The starting design is a 73-residue helical minibinder that lays its second helix across a helical face of RNA polymerase subunit sigma-70 from Flavobacteriales.

Target: MNTENQFINALKNPDTQDLAFRKLVSDYKERLYWQIRKIVINHDDADDVLQNTFVKVFENIKKFKGNSSMYTWMYRIATNESLNFINKKSKQMGISGEKFILDKINLLETDPYFEGGIIEIKLHKAIANLPQKQRIIFNMRYFDKMKYEKISEILQTSVGGLKASYHHAKNKIKTILNE

Starting design: MSKEEFEALLDKLEAFIDEQVAKRKTKSNKLIILRMLFDLARSRLERYKNDPDYDEVAKILKEWKEEMEREIR

Modelled complex:
Amino acid sequence: MNTENQFINALKNPDTQDLAFRKLVSDYKERLYWQIRKIVINHDDADDVLQNTFVKVFENIKKFKGNSSMYTWMYRIATNESLNFINKKSKQMGISGEKFILDKINLLETDPYFEGGIIEIKLHKAIANLPQKQRIIFNMRYFDKMKYEKISEILQTSVGGLKASYHHAKNKIKTILNE
Amino acid sequence: MSKEEFEALLDKLEAFIDEQVAKRKTKSNKLIILRMLFDLARSRLERYKNDPDYDEVAKILKEWKEEMEREIR
């Protein structure tokens, strides 16, 4: 049994769960926060989604079968919670998910938690114009430098489909940035 | 509140959680969730660039603790 399997067992065992989940949060909170932040953009929204993500991880840990790495499994939950958050908030505001995200990006120039310049904002706007799945794939490949095989595990999409989606996303972004 | 007062509040909340875990109450899952939310609240505070709002974070943590106390009773 490898170290990750030992940790998964600790997360499932009532006698060790408290300490194990505290370690889980400590080990993964930053990686998941920034993954979520790239999807929902706003820092407070990212913290809200991060909270929901860890609660979902806790609620579903007994269903986790170890057929992927724990990080891959949690990354999938974080991605789903991010998209659910956007759908819920945009419906409440009577706007599309794309408009919701573009509005958040437009506020980045005045956001004390954003350290990018005008080019980074233009890039985020170009990404926001992608179909949702292409946007997620682009973030994972371009920003996280994630290999296609890893993305395939997280999104449960073939490597061929991922390569095609990323190619499409790159070309659309290049077109937008050259305008 | 001051940073020292906030740290004292965190110590008290940590002690409360540790005491409830040691008692092995039937609501242990909720205590684990409370501890996760406590740790995430600390992380949220660390992301402030300047002058953290200790009063706002303290209010949130106290509300979570009070909710847990109602459920444990």

In the middle of the interface, the binder's Ile32, Ile33, Met36 and Leu40 cover a largely hydrophobic patch that includes the target's Phe21, Val25, Leu50, Phe54 and Phe58. Charged pairs flank it. On one side, binder Arg35 meets target Asp18, and binder Glu14 and Asp39 meet target Arg22. On the other, binder Arg44 and Arg47 face the target's acidic Glu30, Asp44, Asp47 and Asp48.

All structures and outcomes here are computed, with binding effects predicted by scoring modelled interfaces rather than measured. Each step is compared with the working design, the best so far, and residues belong to the binder unless marked as the target's.

## Step 1: Positions 14 and 32

Glu14Gln + Ile32Lys underperforms the starting design by a wide margin in silico. Glu14 has a salt bridge to target Arg22, while Ile32 nestles against target Gln17, Asp18, Phe21 and Phe58. The mutant cannot be placed reliably on the target. Putting a charge against aromatic rings may be costly, but so may losing the salt bridge, and this pair cannot separate the two.

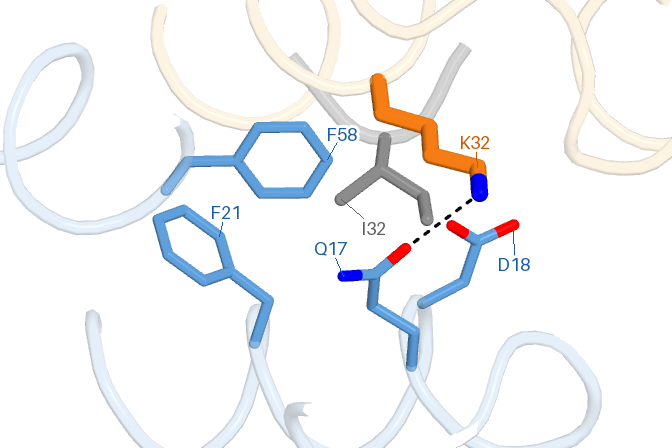
Ile32Lys beside target Gln17, Asp18, Phe21 and Phe58, with the old side chain gray, the new one orange and target residues blue. In every panel, a dashed line is a polar contact in that particular model; some don't hold up in repeat predictions, and the text doesn't count them.

## Step 2: Position 21

Val21Ala performs about level with the starting design in silico. This first-helix valine only grazes target Asp18, and alanine makes no lasting contact, so there is probably little to lose. Although Tyr48 picks up a hydrogen bond to target Tyr33, the mutation is not kept.

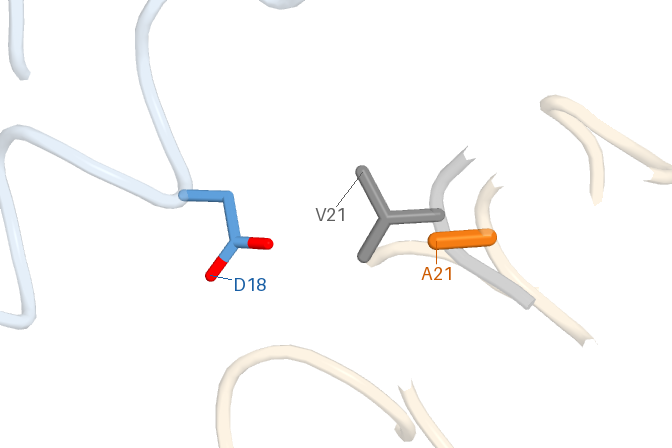
Val21Ala near target Asp18.

## Step 3: Position 37

Leu37Asn outperforms the starting design in silico. Leucine rests against target Gln51, and asparagine keeps that contact while adding a hydrogen bond. An amide can both donate and accept hydrogen bonds, which plausibly suits a glutamine neighbor. Asn37 enters the working design.

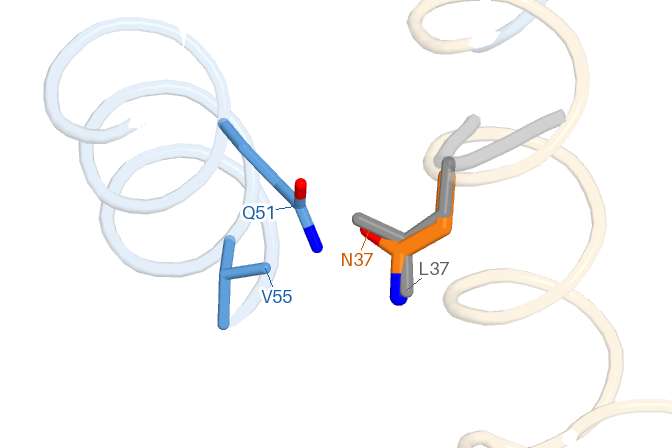
Leu37Asn with target Gln51 and Val55.

## Step 4: Position 56

With Glu56Lys, the binder outperforms the working design in silico. The third-helix glutamate has no stable partner, whereas lysine forms a salt bridge with target Asp44. Reversing the charge likely suits this acidic region. Elsewhere, Lys49 gains a hydrogen bond to the backbone of target Pro112, and Glu14 lets go of target Arg22. Lys56 is carried forward alongside Asn37.

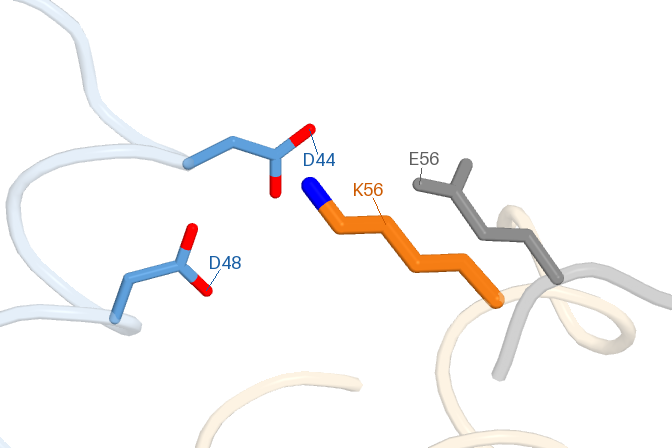
Glu56Lys near target Asp44 and Asp48, with the old binder laid onto the new pose.

## Step 5: Position 44

Arg44Ser underperforms in silico. Arginine forms salt bridges with target Asp44 and Asp48, hydrogen-bonds to the backbone of the former and lies against target Asp47. Short, neutral serine offers only a hydrogen bond to target Asp47. Tyr48 also loses touch with target His43 and Asp44, and Met36 with target Phe58. In this design, the arginine appears to help seat the helix, so it stays.

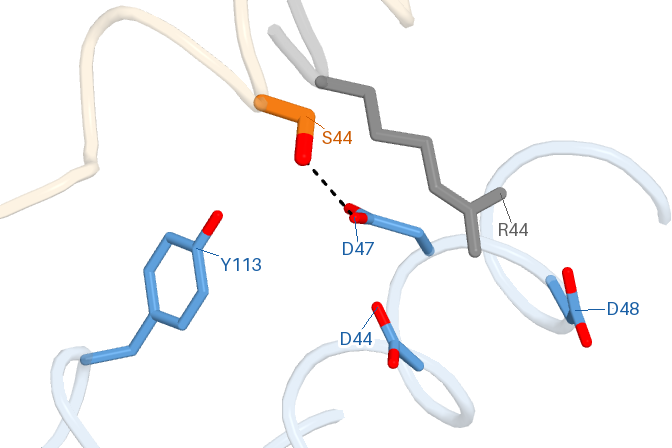
Arg44Ser among target Asp44, Asp47, Asp48 and Tyr113.

## Step 6: Positions 44 and 47

Arg44Lys + Arg47Tyr heavily underperforms in silico, and no dependable binding arrangement emerges. Arg47 normally bridges to target Glu30 and Asp47 while lying against target Tyr33. Tyrosine removes that charge, and lysine at 44 keeps a charge but lacks arginine's broad hydrogen-bonding head. Either could be responsible, and both are dropped.

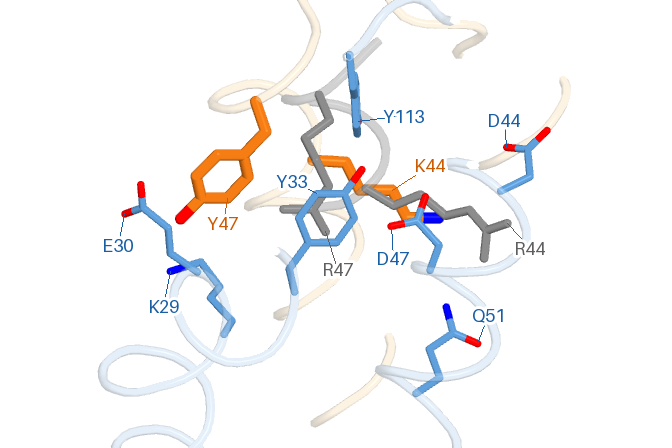
Arg44Lys + Arg47Tyr with target Glu30, Tyr33, Asp44 and Asp47.

## Step 7: Positions 32 and 35

In silico, Ile32Phe + Arg35Gln badly underperforms the working design. Ile32 fits against target Gln17, Phe21 and Phe58, and Arg35 pairs with target Asp18 despite sitting near the like-charged target Arg22. The mutant's placement is too uncertain to read contacts from. A bulky ring might crowd the patch, and glutamine cannot form the salt bridge, but neither effect is isolated.

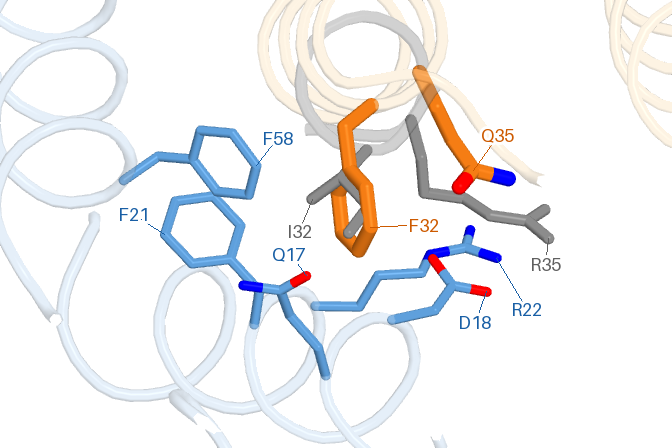
Ile32Phe + Arg35Gln facing target Gln17, Asp18, Phe21, Arg22 and Phe58.

## Step 8: Position 47

Arg47Ile underperforms by a large margin in silico. Isoleucine still touches target Tyr33 but gives up the salt bridges to target Glu30 and Asp47. Arg44 shifts toward target Asp47, losing its bonds to target Asp48 and the backbone of target Asp44. New salt bridges from Glu14 to target Arg22 and Glu46 to target Lys29 do not compensate. Hydrophobic contact alone seems insufficient at 47.

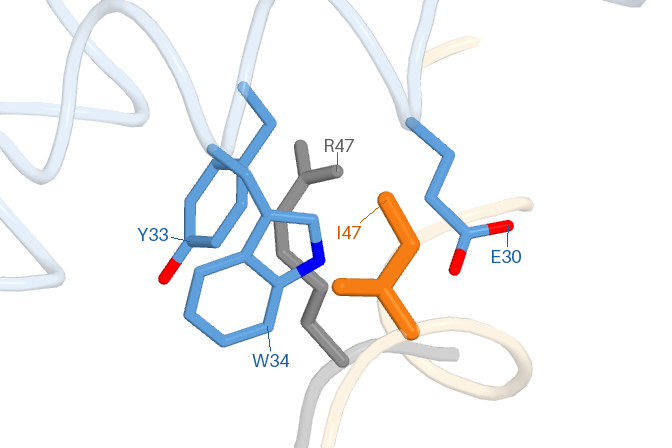
Arg47Ile near target Glu30, Tyr33 and Trp34, with the old binder laid onto the new pose.

## Step 9: Positions 32 and 47

The pair Ile32Met + Arg47Trp sharply underperforms in silico, with no trustworthy model of the complex. Methionine replaces a branched side chain with a flexible one beside target Phe21 and Phe58. Tryptophan could in principle stack on target Tyr33, but it has no charge for target Glu30 and Asp47. Given step 8, losing Arg47 may be explanation enough, leaving methionine's effect unknown.

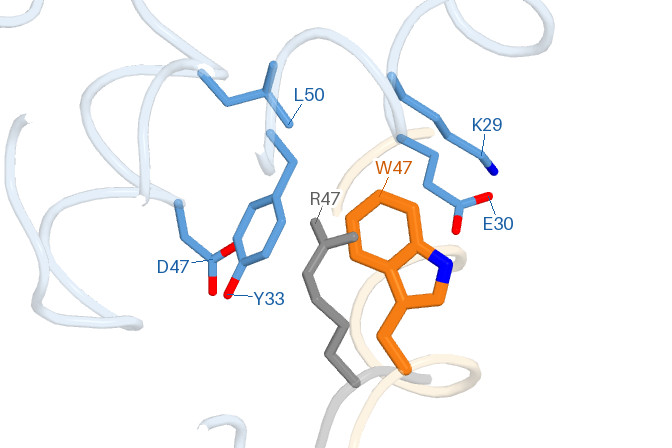
Arg47Trp with target Lys29, Glu30, Tyr33, Asp47 and Leu50.

## Step 10: Position 47

Arg47Ser greatly underperforms in silico, and the binder finds no convincing seat. Serine is polar, but has neither the charge to pair with target Glu30 and Asp47 nor arginine's reach along target Tyr33. Since small polar and hydrophobic replacements both fare poorly, the long, positive side chain is probably what matters. Arg47 remains.

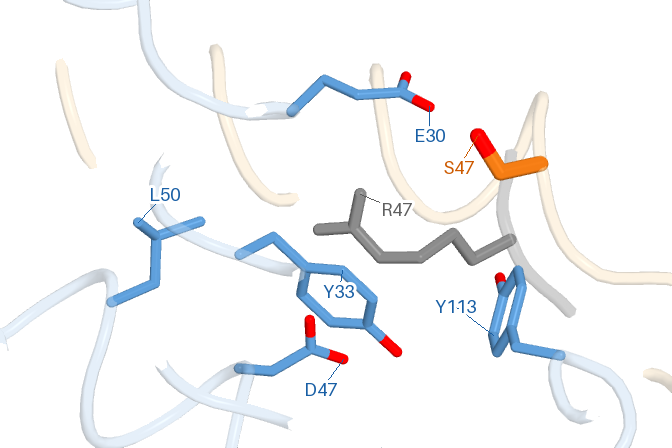
Arg47Ser with target Glu30, Tyr33 and Asp47.

## Step 11: Positions 29 and 35

Asn29Arg + Arg35Gln underperforms the working design in silico. Arg29 keeps asparagine's contact with target Phe58 and adds a salt bridge to target Glu59. Gln35 still leans on target Arg22, now without repulsion, but loses the bridge to target Asp18. Ile32 also slips off target Phe21, and Lys49 off target Pro112. The losses apparently outweigh the gains, though the mutations cannot be judged separately.

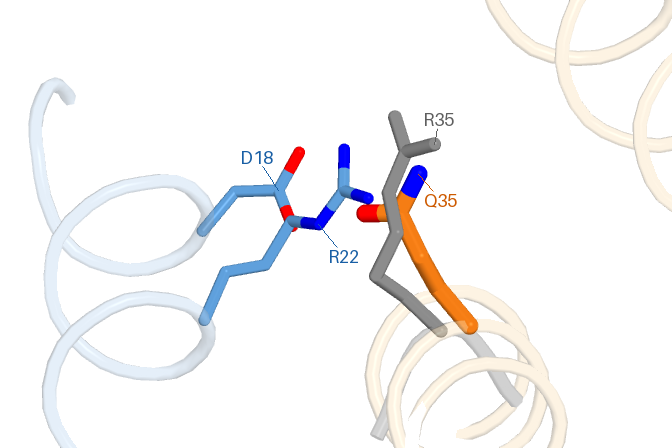
Arg35Gln beside target Asp18 and Arg22.

## Step 12: Positions 37 and 56

Asn37Leu + Lys56Ser strongly underperforms in silico. Leucine touches target Gln51 without asparagine's hydrogen bond, and serine gives up lysine's salt bridge to target Asp44. Arg44 and Tyr48 lose their hydrogen bonds to that aspartate too, while new ones form to target Tyr33 and Tyr113. The pair removes the interactions introduced at 37 and 56 in steps 3 and 4, which may explain the drop. Neither mutation is kept.

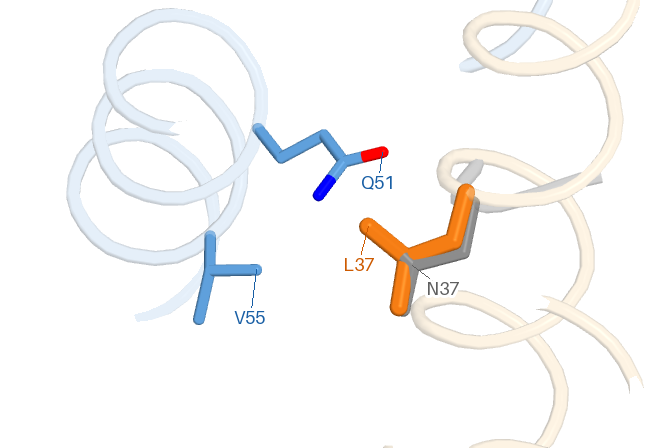
Asn37Leu next to target Gln51 and Val55.

## Step 13: Positions 35 and 49

Combining Arg35Gln + Lys49Met gives a design that underperforms by far in silico. Gln35 again keeps contact with target Arg22 but not the bridge to target Asp18, and Ile32 again leaves target Phe21. In the loop, Lys49 hydrogen-bonds to the backbone of target Pro112 and touches target Tyr113, while methionine holds neither. Loosening both ends of the interface could account for the result.

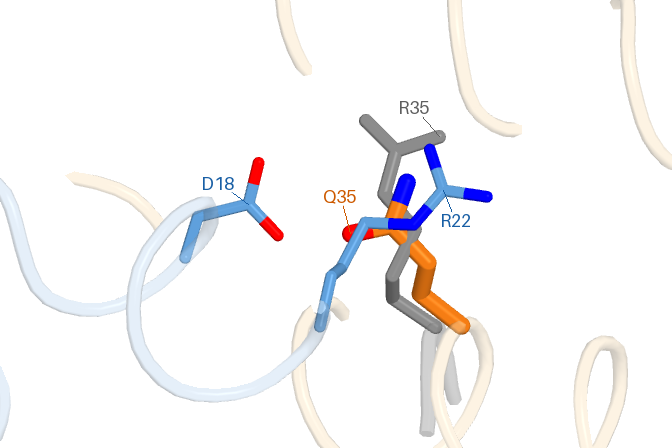
Arg35Gln with target Asp18 and Arg22.

## Step 14: Position 37

Asn37Pro severely underperforms in silico and yields no reliable docked structure. Proline cannot replace asparagine's hydrogen bond to target Gln51. It also lacks the backbone NH that a helix needs, so the likelier problem is distortion of the main binding helix.

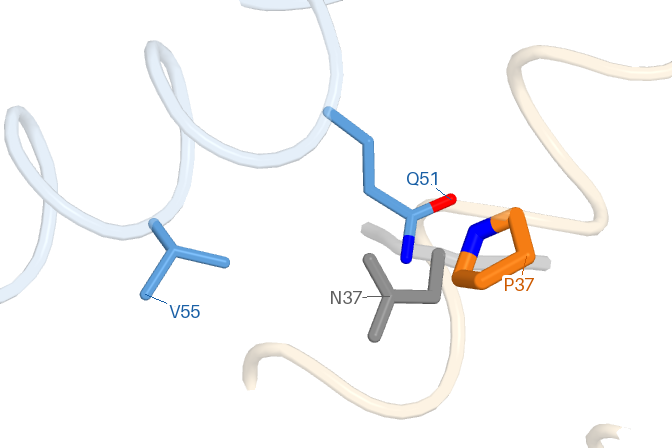
Asn37Pro beside target Gln51 and Val55.

## Step 15: Positions 29 and 37

Asn29Asp + Asn37Leu outperforms the working design by a wide margin in silico. Asp29 touches target Phe58 as asparagine did, while Leu37 trades the hydrogen bond to target Gln51 for hydrophobic contact with target Val55. The first helix joins in, with Lys12 bridging to target Asp48 and Phe16 settling against target Gln51 and Val55. Ile33 leaves that valine, and Arg35 moves away from target Arg22.

The gain may come from this broader reseating, since Asp29's own contact does not explain it. Leucine fared worse than asparagine in step 3, so its value seems to depend on its surroundings. Both mutations join Lys56 in the working design.

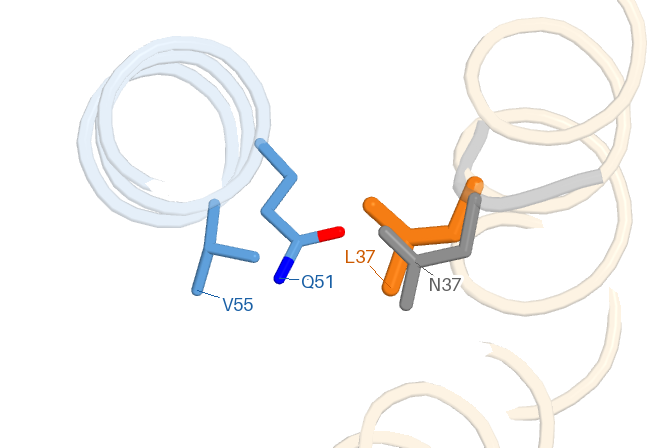
Asn37Leu with target Gln51 and Val55.

## Step 16: Positions 27 and 44

Lys27Val + Arg44Ser falls far short, underperforming the new working design in silico. Lys27 has no steady partner, whereas valine touches target Asp18, a charged group poorly matched to a hydrophobic side chain. Ser44 exchanges salt bridges with target Asp44, Asp47 and Asp48 for a hydrogen bond to target Asp47. This pair alone cannot show which change costs more.

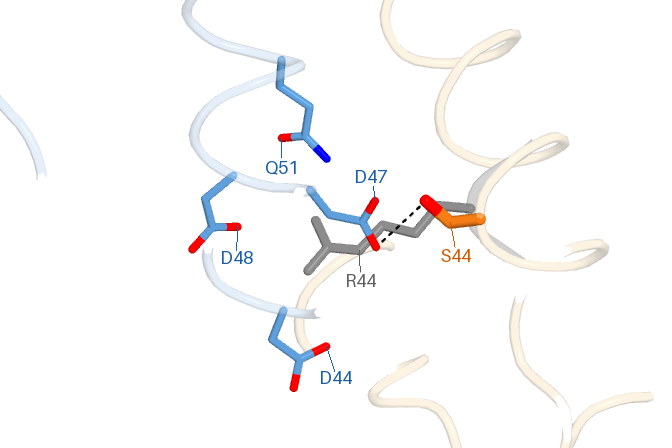
Arg44Ser facing target Asp44, Asp47, Asp48 and Gln51.

## Step 17: Positions 16 and 32

Phe16Ser + Ile32Gln roughly matches the working design in silico. Ser16 replaces the ring's packing against target Gln51 and Val55 with a hydrogen bond to that glutamine. Gln32 loses target Asp18 and Phe21, but still touches target Phe58 and now hydrogen-bonds to target Gln17. Met36 gains contact with target Phe58. New hydrogen bonds may offset the lost packing, but the pair is not adopted.

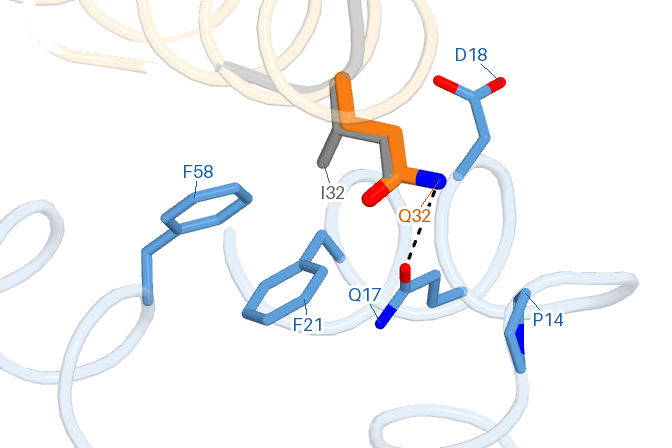
Ile32Gln among target Gln17, Asp18, Phe21 and Phe58.

## Step 18: Position 44

Arg44Ser alone performs on a par with the working design in silico. Serine merely touches target Asp47, losing arginine's salt bridges, and Arg47 leaves target Tyr33. Meanwhile Phe16, Arg35 and Leu37 gain contacts with target Asn52, Asp18 and Gln51, respectively. Unlike in step 5, the arginine seems dispensable, perhaps because the first helix now shares the load. That points to Lys27Val, alone or in combination, as the trouble in step 16. Arg44 is retained.

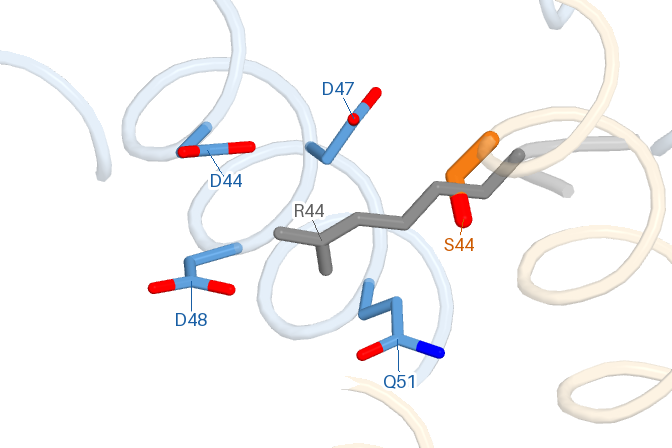
Arg44Ser near target Asp44, Asp47, Asp48 and Gln51.

## What this target wants

The best design is the one from step 15, which far outperforms the start in silico and has a confidently predicted interface. With position 37 back to leucine, it differs only by Asn29Asp + Glu56Lys.

Final design: MSKEEFEALLDKLEAFIDEQVAKRKTKSDKLIILRMLFDLARSRLERYKNDPDYDKVAKILKEWKEEMEREIR

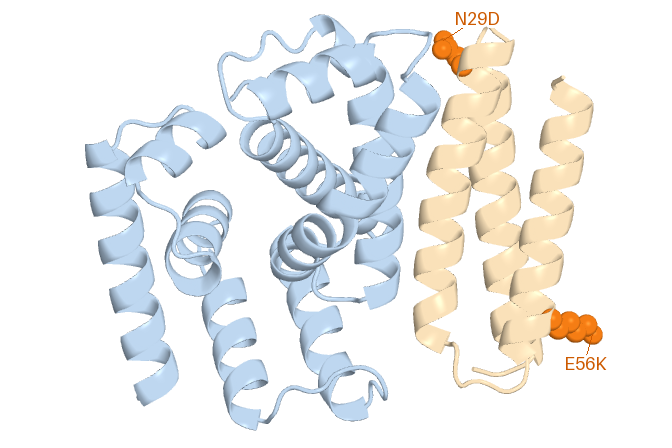
The whole final complex, with the target pale blue, the binder pale orange and side chains that differ from the start as orange spheres.

The predictions favor an intact second helix that presents Ile32, Ile33, Met36 and Leu40 to the target's hydrophobic patch, although only position 32 of these is varied. It tolerates glutamine when paired with Ser16. Leu37 suits the arrangement with Asp29, where it meets target Val55 and the first helix contributes Lys12 and Phe16, while asparagine is favored at 37 in the earlier one.

Around that patch, the predictions favor complementary charges. Arg47, paired with target Asp47 and lying along target Tyr33, has the clearest support. Arg35 and Asp39 match target Asp18 and Arg22, and every design with Gln35 underperforms, though always with a second mutation. Arg44 suits the target's aspartate cluster but matters less in the final arrangement. Lysine is favored over glutamate at 56, even though its salt bridge is absent from the final model.

The changes to avoid, on these predictions, are an uncharged residue at 47 and proline at 37, with more tentative warnings against valine at 27 and against giving up the salt bridge from 35 to target Asp18.